# Heavy- and light-chain substitutions on a CHCC-type zinc finger protein

Two neighbouring prolines form the most distinctive feature of this site: a stiff, greasy patch in a loop near the target's C-terminal end. Around them lie an isoleucine, a tyrosine and several polar or charged residues. The target is a zinc finger CHCC-type domain-containing protein from Alphaproteobacteria, and the binder is an antibody Fv. Every structure and every change in binding described here was computed; none was measured.

Target: MAEIQIPHYQNTDGYTVIEIPVKKFKCIGANPPHDHPHIYLDMGKNDSIVCPYCSTLYKYNSQLEKDQTIPPNCLVGN

Starting design, heavy chain then light chain: VH: QVQLEQSGAEVKKPGSSVKVSCKASGPFAIEAYISWVRQAPGQGLEWMGRILPILGKANYAQKFQGRVTFTADKSTATSYMELRSLKSEDTAVYYCARPDYENKIYSMDVWGLGTTVTVSS VL: DIVMTQSPLSLPVIPGEPASISCRSSQSLQVSSSVNVVDWYLQKPGQSPQLLIYLASNRFSGVPDRFSGSGSGTDFTLTISRVEAEDVGVYYCLQNLRLESYTFGGGTKLEIK

Here is the predicted structure of the unmutated complex.
């Protein structure tokens, strides 16, 4: 079975809250080489989740396009 | 510096509409949500909703759903709040507000000076 | 909508004395053991609101350390350890837990006796 790639988010700038268009994702913390262990996060039925490593609060925003974050440019690789 | 410049005071009759502008300057001028907050004379603050200018997509507080429209012009970094079917209780100061992402926070730390809208017969 | 209830409505204080303002929410604002989504704002006479505290307990840049926020879940407090004359105005709490439904409290007017 082919592995489905999920989006990875970074918080190198240290924002307290990042809005993202998905509920299932990985947080890497700061960009390499200062990243924390990459952690899978799933909001489930909730609309937010806090990363246990970097304390970033991620909020789900269904209006965002799949390559967008608020603040901008928190999607890794794109 | 992030700044929000609002349009001037308006006097309107009941049943009409008003459109207030909010021009953003500085970093992230169209990439941050613009919130609209009103304050009737002697009353508290009331959040009306927000718009993301780069997408032109908005959220409205339930009280204002159907009566208010938020729009944005990306080329001028100007957001607009239009309130329809005005009543005397819509007399208020209308603020726009946004985060300054250079402060790394999500909260509304930048506010316009407000636009006074007076609805009278 | 989440209702935010502030008390007291009016708070006369003597300069140099402490002050406390309460804000209660109709639903929990707690998103983790240490994260609660509540802001505090001050509106000085004739001015636009200004941010004081975000995420319940974090002081915004430039806010004096006599201001502190505390609480969790549904019960939140703004404390001023020693009130100064420049602190007069109306204080508002704000919940921003849900993206489409921010709600202000009714406000607390702080006055010098």
């Amino acid at each position: 079975m082919a592995e489905i790639q999920i989006p990875h988010y970074q918080n190198t700038d240290g924002y307290t809250v990042i809005e993202i268009p998905v509920k299932k994702f990985k947080c890497i913390g700061a960009n390499p080489p200062h990243d924390h262990p990459h952690i899978y996060l799933d909001m489930g039925k909730n609309d937010s989740i806090v990363c246990p490593y970097c304390s970033t609060l991620y909020k789900y925003n269904s209006q965002l396009e799949k390559d967008q974050t608020i603040p901008p440019n928190c999607l890794v690789g794109n | 510096q992030v700044q929000l410049e609002q349009s001037g005071a308006e006097v309107k009759k009941p049943g009409s509409s008003v459109k207030v502008s909010c021009k953003a300057s500085g970093p992230f001028a169209i990439e941050a949500y613009i919130s609209w907050v009103r304050q009737a004379p002697g009353q508290g603050l009331e959040w009306m909703g927000r718009i993301l200018p780069i997408l032109g997509k908005a959220n409205y507080a339930q009280k204002f759903q159907g009566r208010v429209t938020f729009t944005a012009d990306k080329s001028t970094a100007t957001s607009y709040m239009e309130l329809r079917s005005l009543k005397s209780e819509d007399t208020a100061v209308y603020y726009c507000a946004r985060p300054d992402y250079e402060n790394k926070i999500y909260s509304m730390d930048v506010w316009g000076l407000g636009t006074t809208v007076t609805v009278s017969s | 909508d989440i209702v935010m209830t502030q008390s007291p409505l009016s708070l006369p204080v003597i300069p140099g004395e402490p002050a406390s303002i309460s804000c209660r929410s109709s639903q929990s604002l707690q998103v983790s053991s240490s994260v609660n989504v509540v802001d505090w704002y001050l509106q000085k006479p004739g001015q636009s609101p200004q941010l004081l505290i975000y995420l319940a307990s974090n002081r915004f840049s430039g806010v004096p350390d006599r201001f502190s926020g505390s609480g969790s879940g549904t019960d939140f407090t703004l404390t001023i350890s020693r009130v100064e004359a420049e602190d007069v105005g109306v204080y508002y709490c704000l919940q921003n837990l849900r993206l489409e439904s921010y709600t202000f409290g009714g406000g607390t007017k702080l006055e010098i006796k």

Residues are numbered sequentially along each chain, not by an antibody scheme. The prolines are target P71 and P72. In the starting model, heavy-chain F28 and E31 pack on P72, and heavy-chain Y101 covers both prolines. Heavy-chain L52 packs on target I70, heavy-chain Y33 hydrogen-bonds to target N61, and heavy-chain R50 forms a salt bridge with target E19. The light chain sits mainly near target V50, L57 and K59.

Each variant below is compared with the baseline, meaning the best design so far. At first, that is the starting design.

## Heavy-chain Y101L

What happens when this CDR-H3 tyrosine becomes leucine?

Result: Y101L is predicted to be harmful, so the baseline stays as it is. Y101 packs on target P71 and P72, whereas L101 packs on target P52 in a different modelled pose. Leucine is greasy but lacks an aromatic ring, and a flat ring plausibly suits the prolines better.

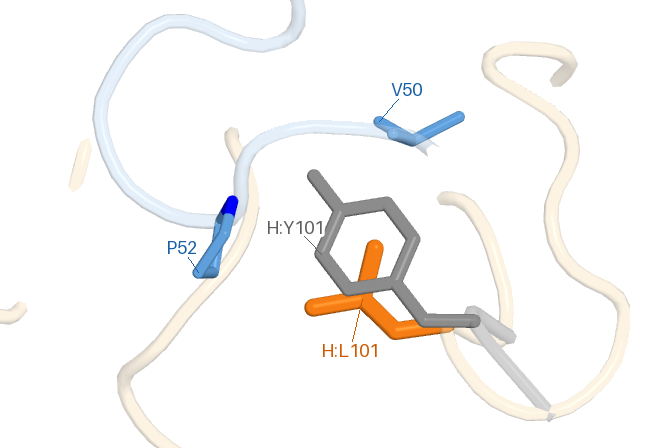
Close-up of heavy-chain Y101L with target V50 and P52, the old binder laid onto the new pose; the old side chain is gray, the new one orange and the target's residues blue. Each close-up shows one of several predicted models, with close polar atoms joined by dashes; some don't hold up in repeat predictions, and the text doesn't count them.

## Heavy-chain R50N with light-chain V37L

R50 is in CDR-H2 and V37 in CDR-L1. How does this pair of substitutions fare?

Result: The pair is predicted to be helpful, and both substitutions enter the baseline. This comes despite a loss: R50 has a salt bridge with target E19, while N50 has no steady target contact. Light-chain V37 only grazes target L57 and K59, but the longer L37 packs on K59. Elsewhere, heavy-chain Y33 and N59 gain hydrogen bonds to target Q63, light-chain L97 gains a backbone hydrogen bond to K59, and light-chain V35 loses its packing on V50. The extra reach of leucine may contribute, but the pair doesn't show which substitution matters.

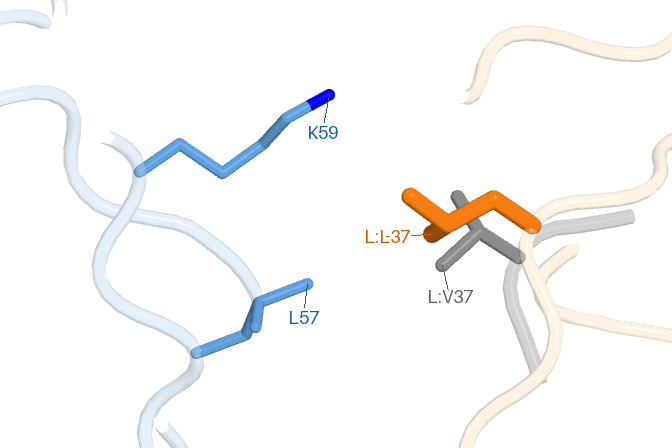
Close-up of light-chain V37L with target L57 and K59.

## Heavy-chain K104R

Lysine and arginine are both positively charged. Are they interchangeable here in CDR-H3?

Result: K104R is predicted to be severely harmful, and the baseline is kept. K104 packs on target Y15, and its backbone hydrogen-bonds with target T16. For R104 the model offers no placement that can be trusted, so the contacts can't explain the drop. Since the charge is unchanged, the inference is that charge alone doesn't satisfy this position; arginine's larger head group may be a poor fit.

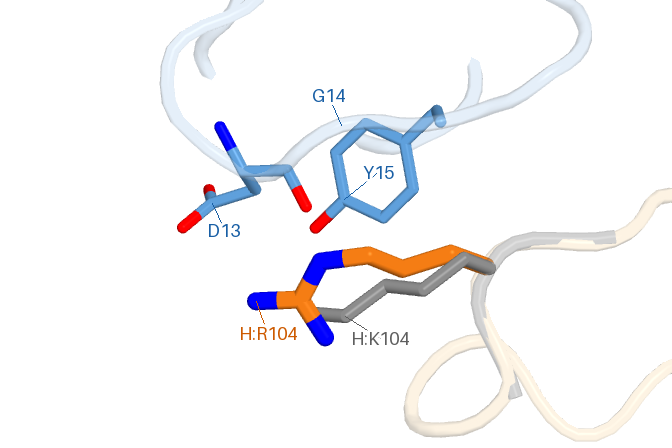
Close-up of heavy-chain K104R with target D13, G14 and Y15, the variant laid onto the earlier design's pose.

## Heavy-chain L52I

Leucine and isoleucine have the same atoms in a different arrangement. Does that matter in CDR-H2?

Result: L52I is predicted to be severely harmful, leaving the baseline unchanged. L52 packs on target I70, a greasy partner for a greasy side chain. The model does not place I52 reliably, so there is no new contact to interpret. With size and greasiness matched, side-chain shape is the likeliest difference, though this remains an inference.

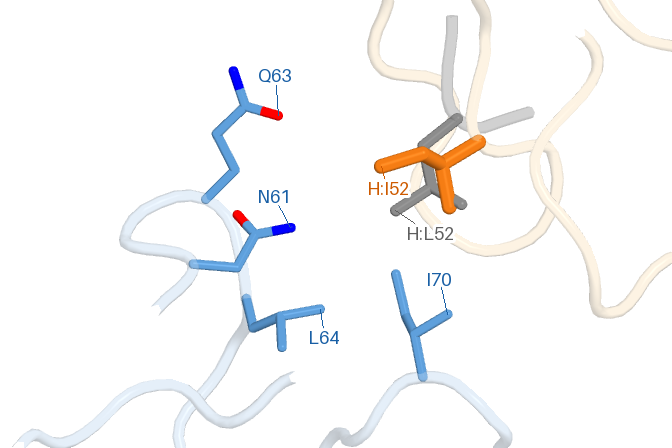
Close-up of heavy-chain L52I with target N61, Q63, L64 and I70.

## Heavy-chain F28L with heavy-chain L52I

What if L52I is joined by a substitution of the CDR-H1 phenylalanine?

Result: Together they are predicted to be severely harmful, and neither is carried forward. F28 packs on target P72, but L28 has no steady target contact. L52 packs on target I70, but I52 merely brushes target Y53 and C54 in a different pose. Both greasy contacts are lost. L52I alone is already predicted to be severely harmful, so this pair can't show what F28L adds.

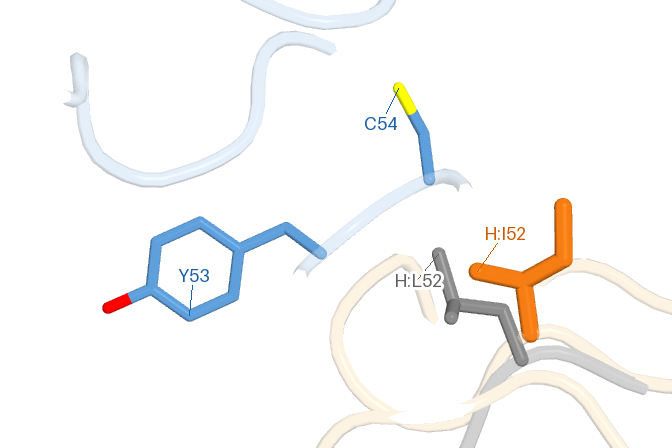
Close-up of heavy-chain L52I with target Y53 and C54, the old binder laid onto the new pose.

## Heavy-chain Y101A with light-chain L37G

Two side chains are cut back here, one in CDR-H3 and one in CDR-L1. What follows?

Result: The pair is predicted to be severely harmful, and the baseline stands. Y101 packs on target P71 and P72, while A101 makes only slight contact with target Y15. Light-chain L37 packs on target K59; G37 has no steady target contact. Light-chain V31 moves its packing from L57 to S48, V35 gains packing on V50, and the backbone hydrogen bond from L97 to K59 disappears. Losing side-chain bulk at both positions probably hurts, but the two effects can't be separated.

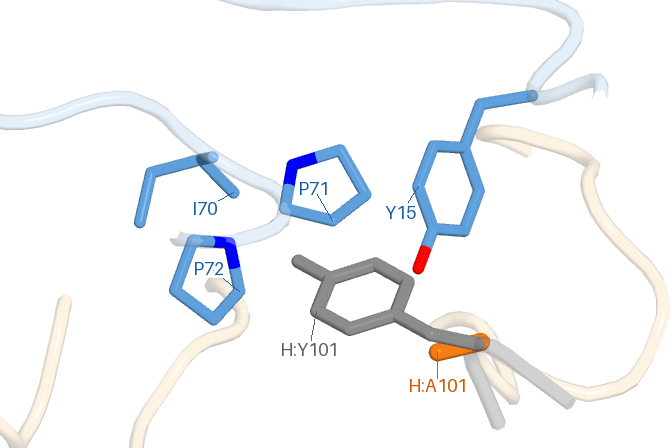
Close-up of heavy-chain Y101A with target Y15, I70, P71 and P72.

## Heavy-chain F28L

On its own, how does leucine do in place of this CDR-H1 phenylalanine?

Result: F28L is predicted to be harmful, and the baseline keeps F28. Both F28 and L28 pack on target P72, so the listed contact alone doesn't account for the loss. Leucine has no aromatic ring, and the ring may be what makes phenylalanine the better partner for proline.

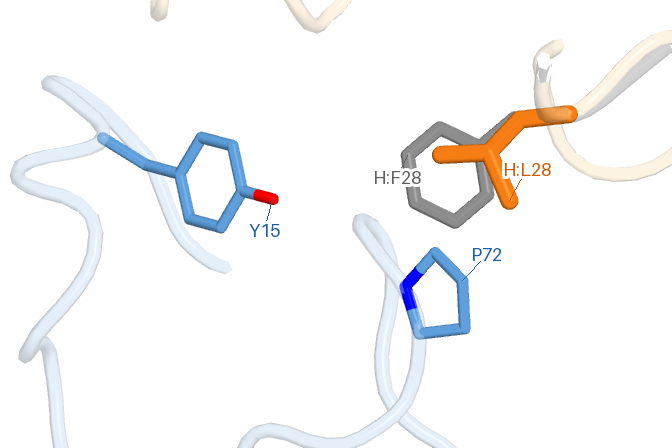
Close-up of heavy-chain F28L with target Y15 and P72.

## Heavy-chain L52I with light-chain S32G

Does L52I fare differently when CDR-L1 S32 becomes glycine?

Result: This pair is predicted to be severely harmful, and the baseline is unchanged. L52 packs on target I70, and light-chain S32 lightly touches target V50. Neither I52 nor G32 has a modelled position firm enough to read, so the contacts give no reason. The result matches that of L52I alone, and S32G remains unjudged.

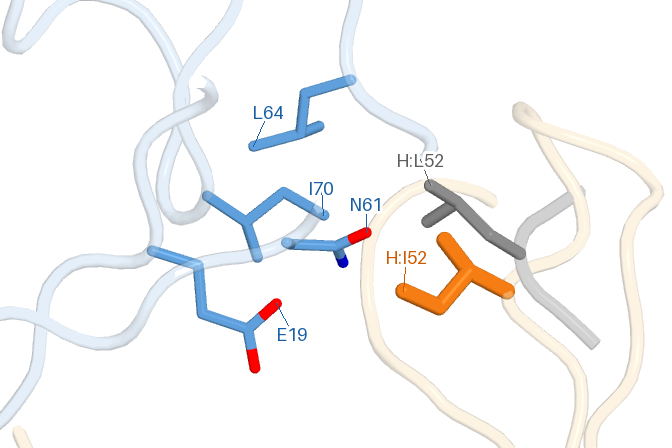
Close-up of heavy-chain L52I with target E19, N61, L64 and I70.

## Light-chain L99V

This CDR-L3 substitution trims a greasy side chain slightly. What is its effect?

Result: L99V is predicted to be helpful and joins the baseline. L99 packs on target N61, whereas V99 only skims target E19 and N61. The new contact looks weaker, so the contacts don't explain the gain. One cautious inference is that, beside polar and charged neighbours, a smaller greasy side chain is easier to accommodate.

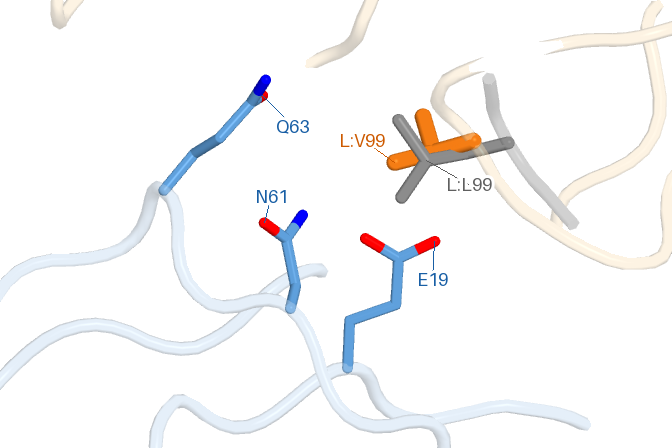
Close-up of light-chain L99V with target E19, N61 and Q63.

## Heavy-chain F28M with light-chain V99L

Here methionine replaces F28, while light-chain position 99 returns to leucine. How does the pair compare with the baseline?

Result: The pair is predicted to be severely harmful, so F28 and V99 stay. M28 still packs on target P72, as F28 does, and L99 again packs on target N61. Yet heavy-chain Y101 loses its packing on P72, and light-chain L37 loses its packing on K59. Methionine is greasy but not aromatic, which may count against it; still, the blame can't be divided between the two substitutions.

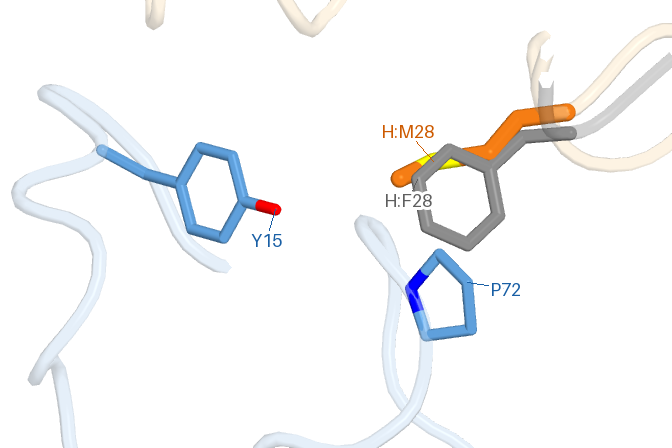
Close-up of heavy-chain F28M with target Y15 and P72.

## Heavy-chain Y33L with light-chain V31T

Y33 is in CDR-H1 and V31 in CDR-L1. One substitution removes a polar group, while the other adds one. What is the outcome?

Result: Together they are predicted to be severely harmful, and the baseline holds. Y33 hydrogen-bonds to target N61 and Q63; L33 has no steady target contact. Light-chain V31 packs on target L57, while T31 just touches target S48, and the pose shifts. Leucine's side chain can't form hydrogen bonds, a plausible cost beside N61 and Q63, but V31T may also contribute.

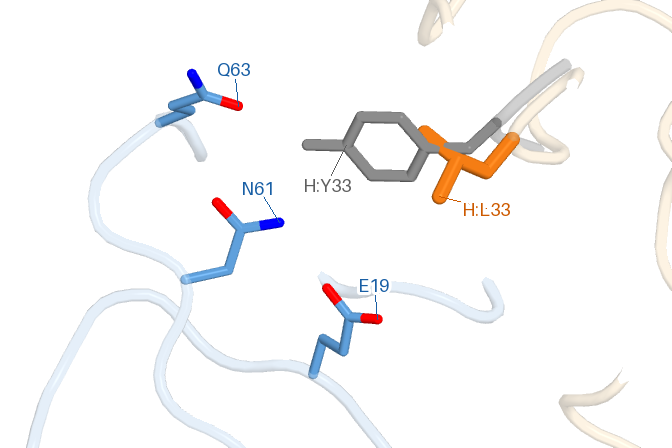
Close-up of heavy-chain Y33L with target E19, N61 and Q63.

## Heavy-chain Y101R

Can a long, positively charged side chain replace the CDR-H3 tyrosine?

Result: Y101R is predicted to be severely harmful, and Y101 remains in the baseline. Y101 packs on target P71 and P72. In a different pose, the R101 side chain hydrogen-bonds to the backbone of target V50, C51 and P52, and packs on V50 and P52. New hydrogen bonds evidently don't guarantee a better prediction. Arginine's charge has no obvious partner in the greasy prolines, which may be why the original arrangement is lost.

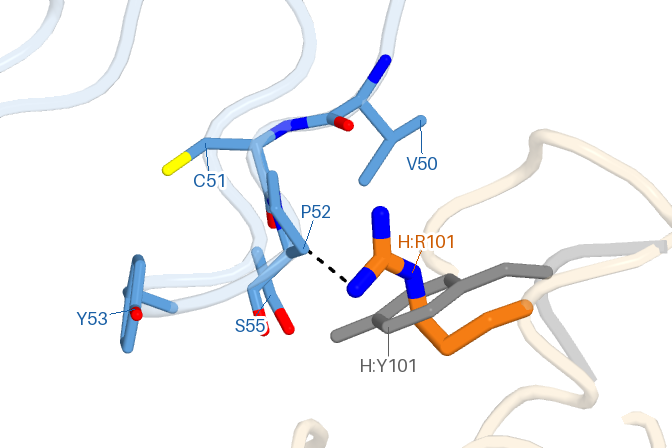
Close-up of heavy-chain Y101R with target V50, C51, P52, Y53 and S55, the old binder laid onto the new pose.

## Heavy-chain F28Y with heavy-chain A58T

F28 becomes another aromatic residue, and CDR-H2 A58 becomes threonine. Does the pair change the prediction?

Result: The pair is predicted to be harmless, about level with the baseline, and isn't carried forward. Y28 packs on target P72 just as F28 does. A58 lightly touches target Q63, while T58 makes a hydrogen bond to Q63 through its backbone, not its side chain. Keeping an aromatic ring at position 28 may explain the tolerance, although offsetting effects from the two substitutions can't be excluded.

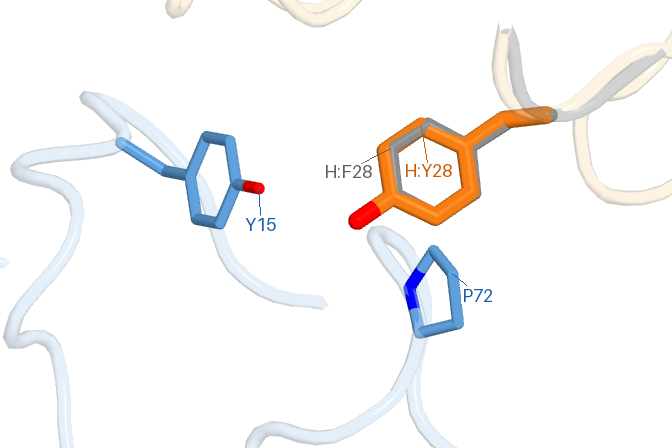
Close-up of heavy-chain F28Y with target Y15 and P72.

## Heavy-chain Y33F

This substitution keeps the ring in CDR-H1 and removes only its hydroxyl. Is the ring enough?

Result: Y33F is predicted to be severely harmful, and the baseline retains Y33. Y33 hydrogen-bonds to target N61 and Q63, while F33 instead packs on target I70. The likely reason is the missing hydroxyl: phenylalanine's side chain can't hydrogen-bond to these polar residues.

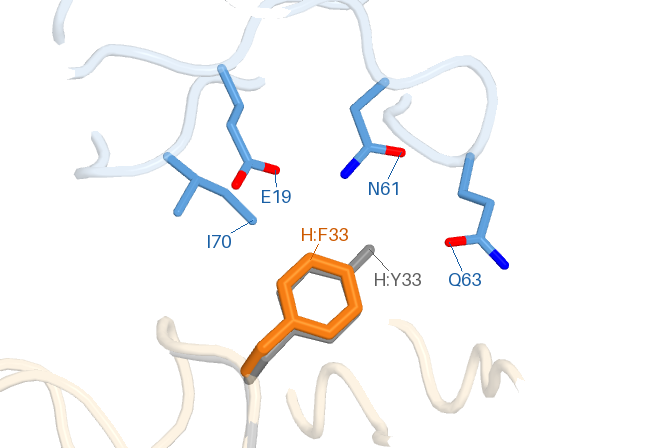
Close-up of heavy-chain Y33F with target E19, N61, Q63 and I70.

## Heavy-chain Y106L

How well does leucine serve in place of this CDR-H3 tyrosine?

Result: Y106L is predicted to be severely harmful, so Y106 stays. Y106 packs on target V17 in the baseline, and L106 packs on V17, E19 and P71. The broader packing doesn't explain the loss. Leucine lacks tyrosine's ring and hydroxyl, and one or both may matter here.

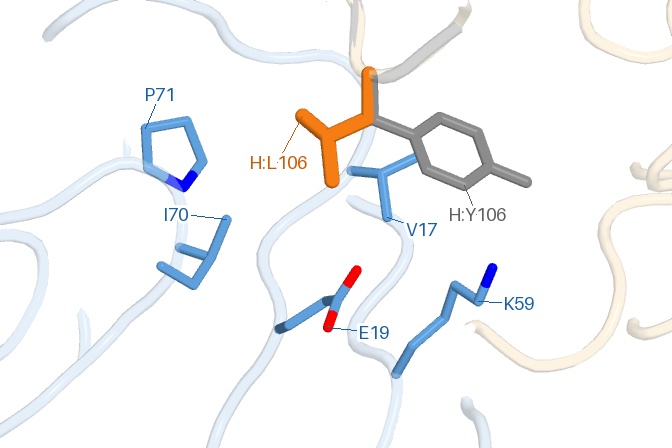
Close-up of heavy-chain Y106L with target V17, E19, K59, I70 and P71.

## Heavy-chain N50R with light-chain N96D

Arginine returns to CDR-H2 position 50, and CDR-L3 N96 becomes aspartate. What does the pair do?

Result: The pair is predicted to be helpful, and both substitutions enter the baseline. N50 has no steady target contact; R50 regains the salt bridge with target E19. N96 and D96 both hydrogen-bond to target K59 through the backbone. Heavy-chain A58 gains a backbone hydrogen bond to Q63, while Y101 gains packing on Y15 and K104 on G14. In exchange, Y33 and N59 lose their hydrogen bonds to Q63, and Y101 loses packing on P72. Opposite charges plausibly help at both positions, with R50 facing E19 and D96 near K59, but the credit can't be split.

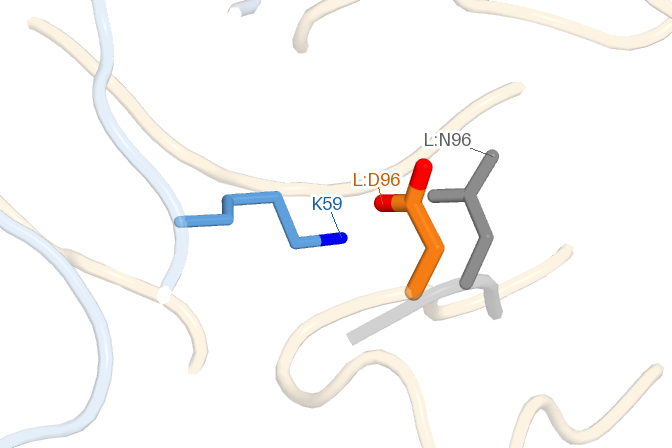
Close-up of light-chain N96D with target K59.

## Light-chain L37A

How much does the baseline depend on the leucine in CDR-L1?

Result: L37A is predicted to be harmless, about level with the baseline, which keeps L37. L37 packs on target L57, while A37 has no steady target contact. Light-chain V31 gains packing on L57, and D96 gains a salt bridge with K59, though heavy-chain Y106 loses a hydrogen bond to K59. The new contacts may compensate for the lost one.

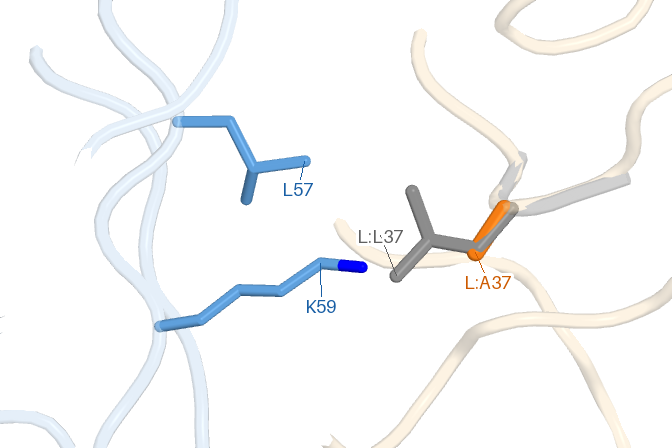
Close-up of light-chain L37A with target L57 and K59.

## The overall best design

The best design is the baseline that includes N50R and N96D. It differs from the starting design by light-chain V37L, N96D and L99V; heavy-chain R50 is back to its original identity. Its binding is predicted to be far better than that of the start.

Final design, heavy chain then light chain: VH: QVQLEQSGAEVKKPGSSVKVSCKASGPFAIEAYISWVRQAPGQGLEWMGRILPILGKANYAQKFQGRVTFTADKSTATSYMELRSLKSEDTAVYYCARPDYENKIYSMDVWGLGTTVTVSS VL: DIVMTQSPLSLPVIPGEPASISCRSSQSLQVSSSVNLVDWYLQKPGQSPQLLIYLASNRFSGVPDRFSGSGSGTDFTLTISRVEAEDVGVYYCLQDLRVESYTFGGGTKLEIK

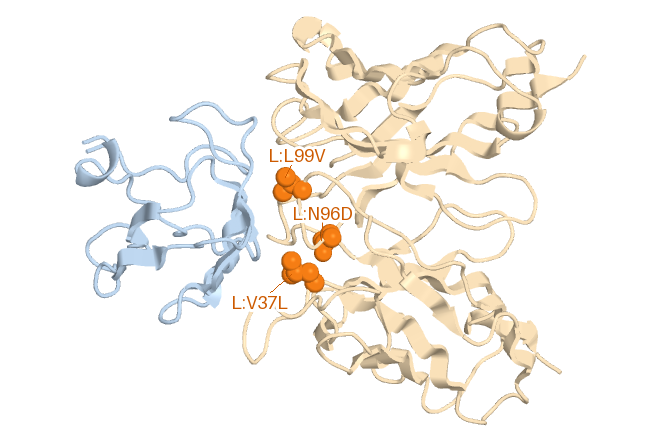
The whole final complex, with the target pale blue, the binder pale orange and the side chains that differ from the start shown as orange spheres.

## What this target wants from a binder

The predictions favor an aromatic side chain at heavy-chain 28 and 101, near the prolines. At 28, leucine alone is harmful and methionine is part of a harmful pair, while tyrosine is tolerated alongside A58T. At 101, leucine and arginine each fail alone, and alanine fails in a pair.

Heavy-chain 33 calls for tyrosine in particular, with its hydroxyl near N61 and Q63. Heavy-chain 106 also favors tyrosine over leucine, though the contacts don't say why. Heavy-chain 52 favors leucine next to I70; isoleucine fails alone and in every pair tried. Heavy-chain 104 favors lysine, and matching its charge with arginine isn't enough.

Charge pairing is a more tentative lesson. R50 opposite E19 and D96 near K59 appear together in a helpful pair, yet losing R50 was also part of an earlier helpful pair. On the light chain, valine is favored over leucine at 99, while position 37 tolerates alanine in the final setting.

What to avoid, then, is giving up the rings near the prolines, the hydroxyl at 33 or the leucine shape at 52, and assuming that similar residues are interchangeable or that extra contacts mean better binding.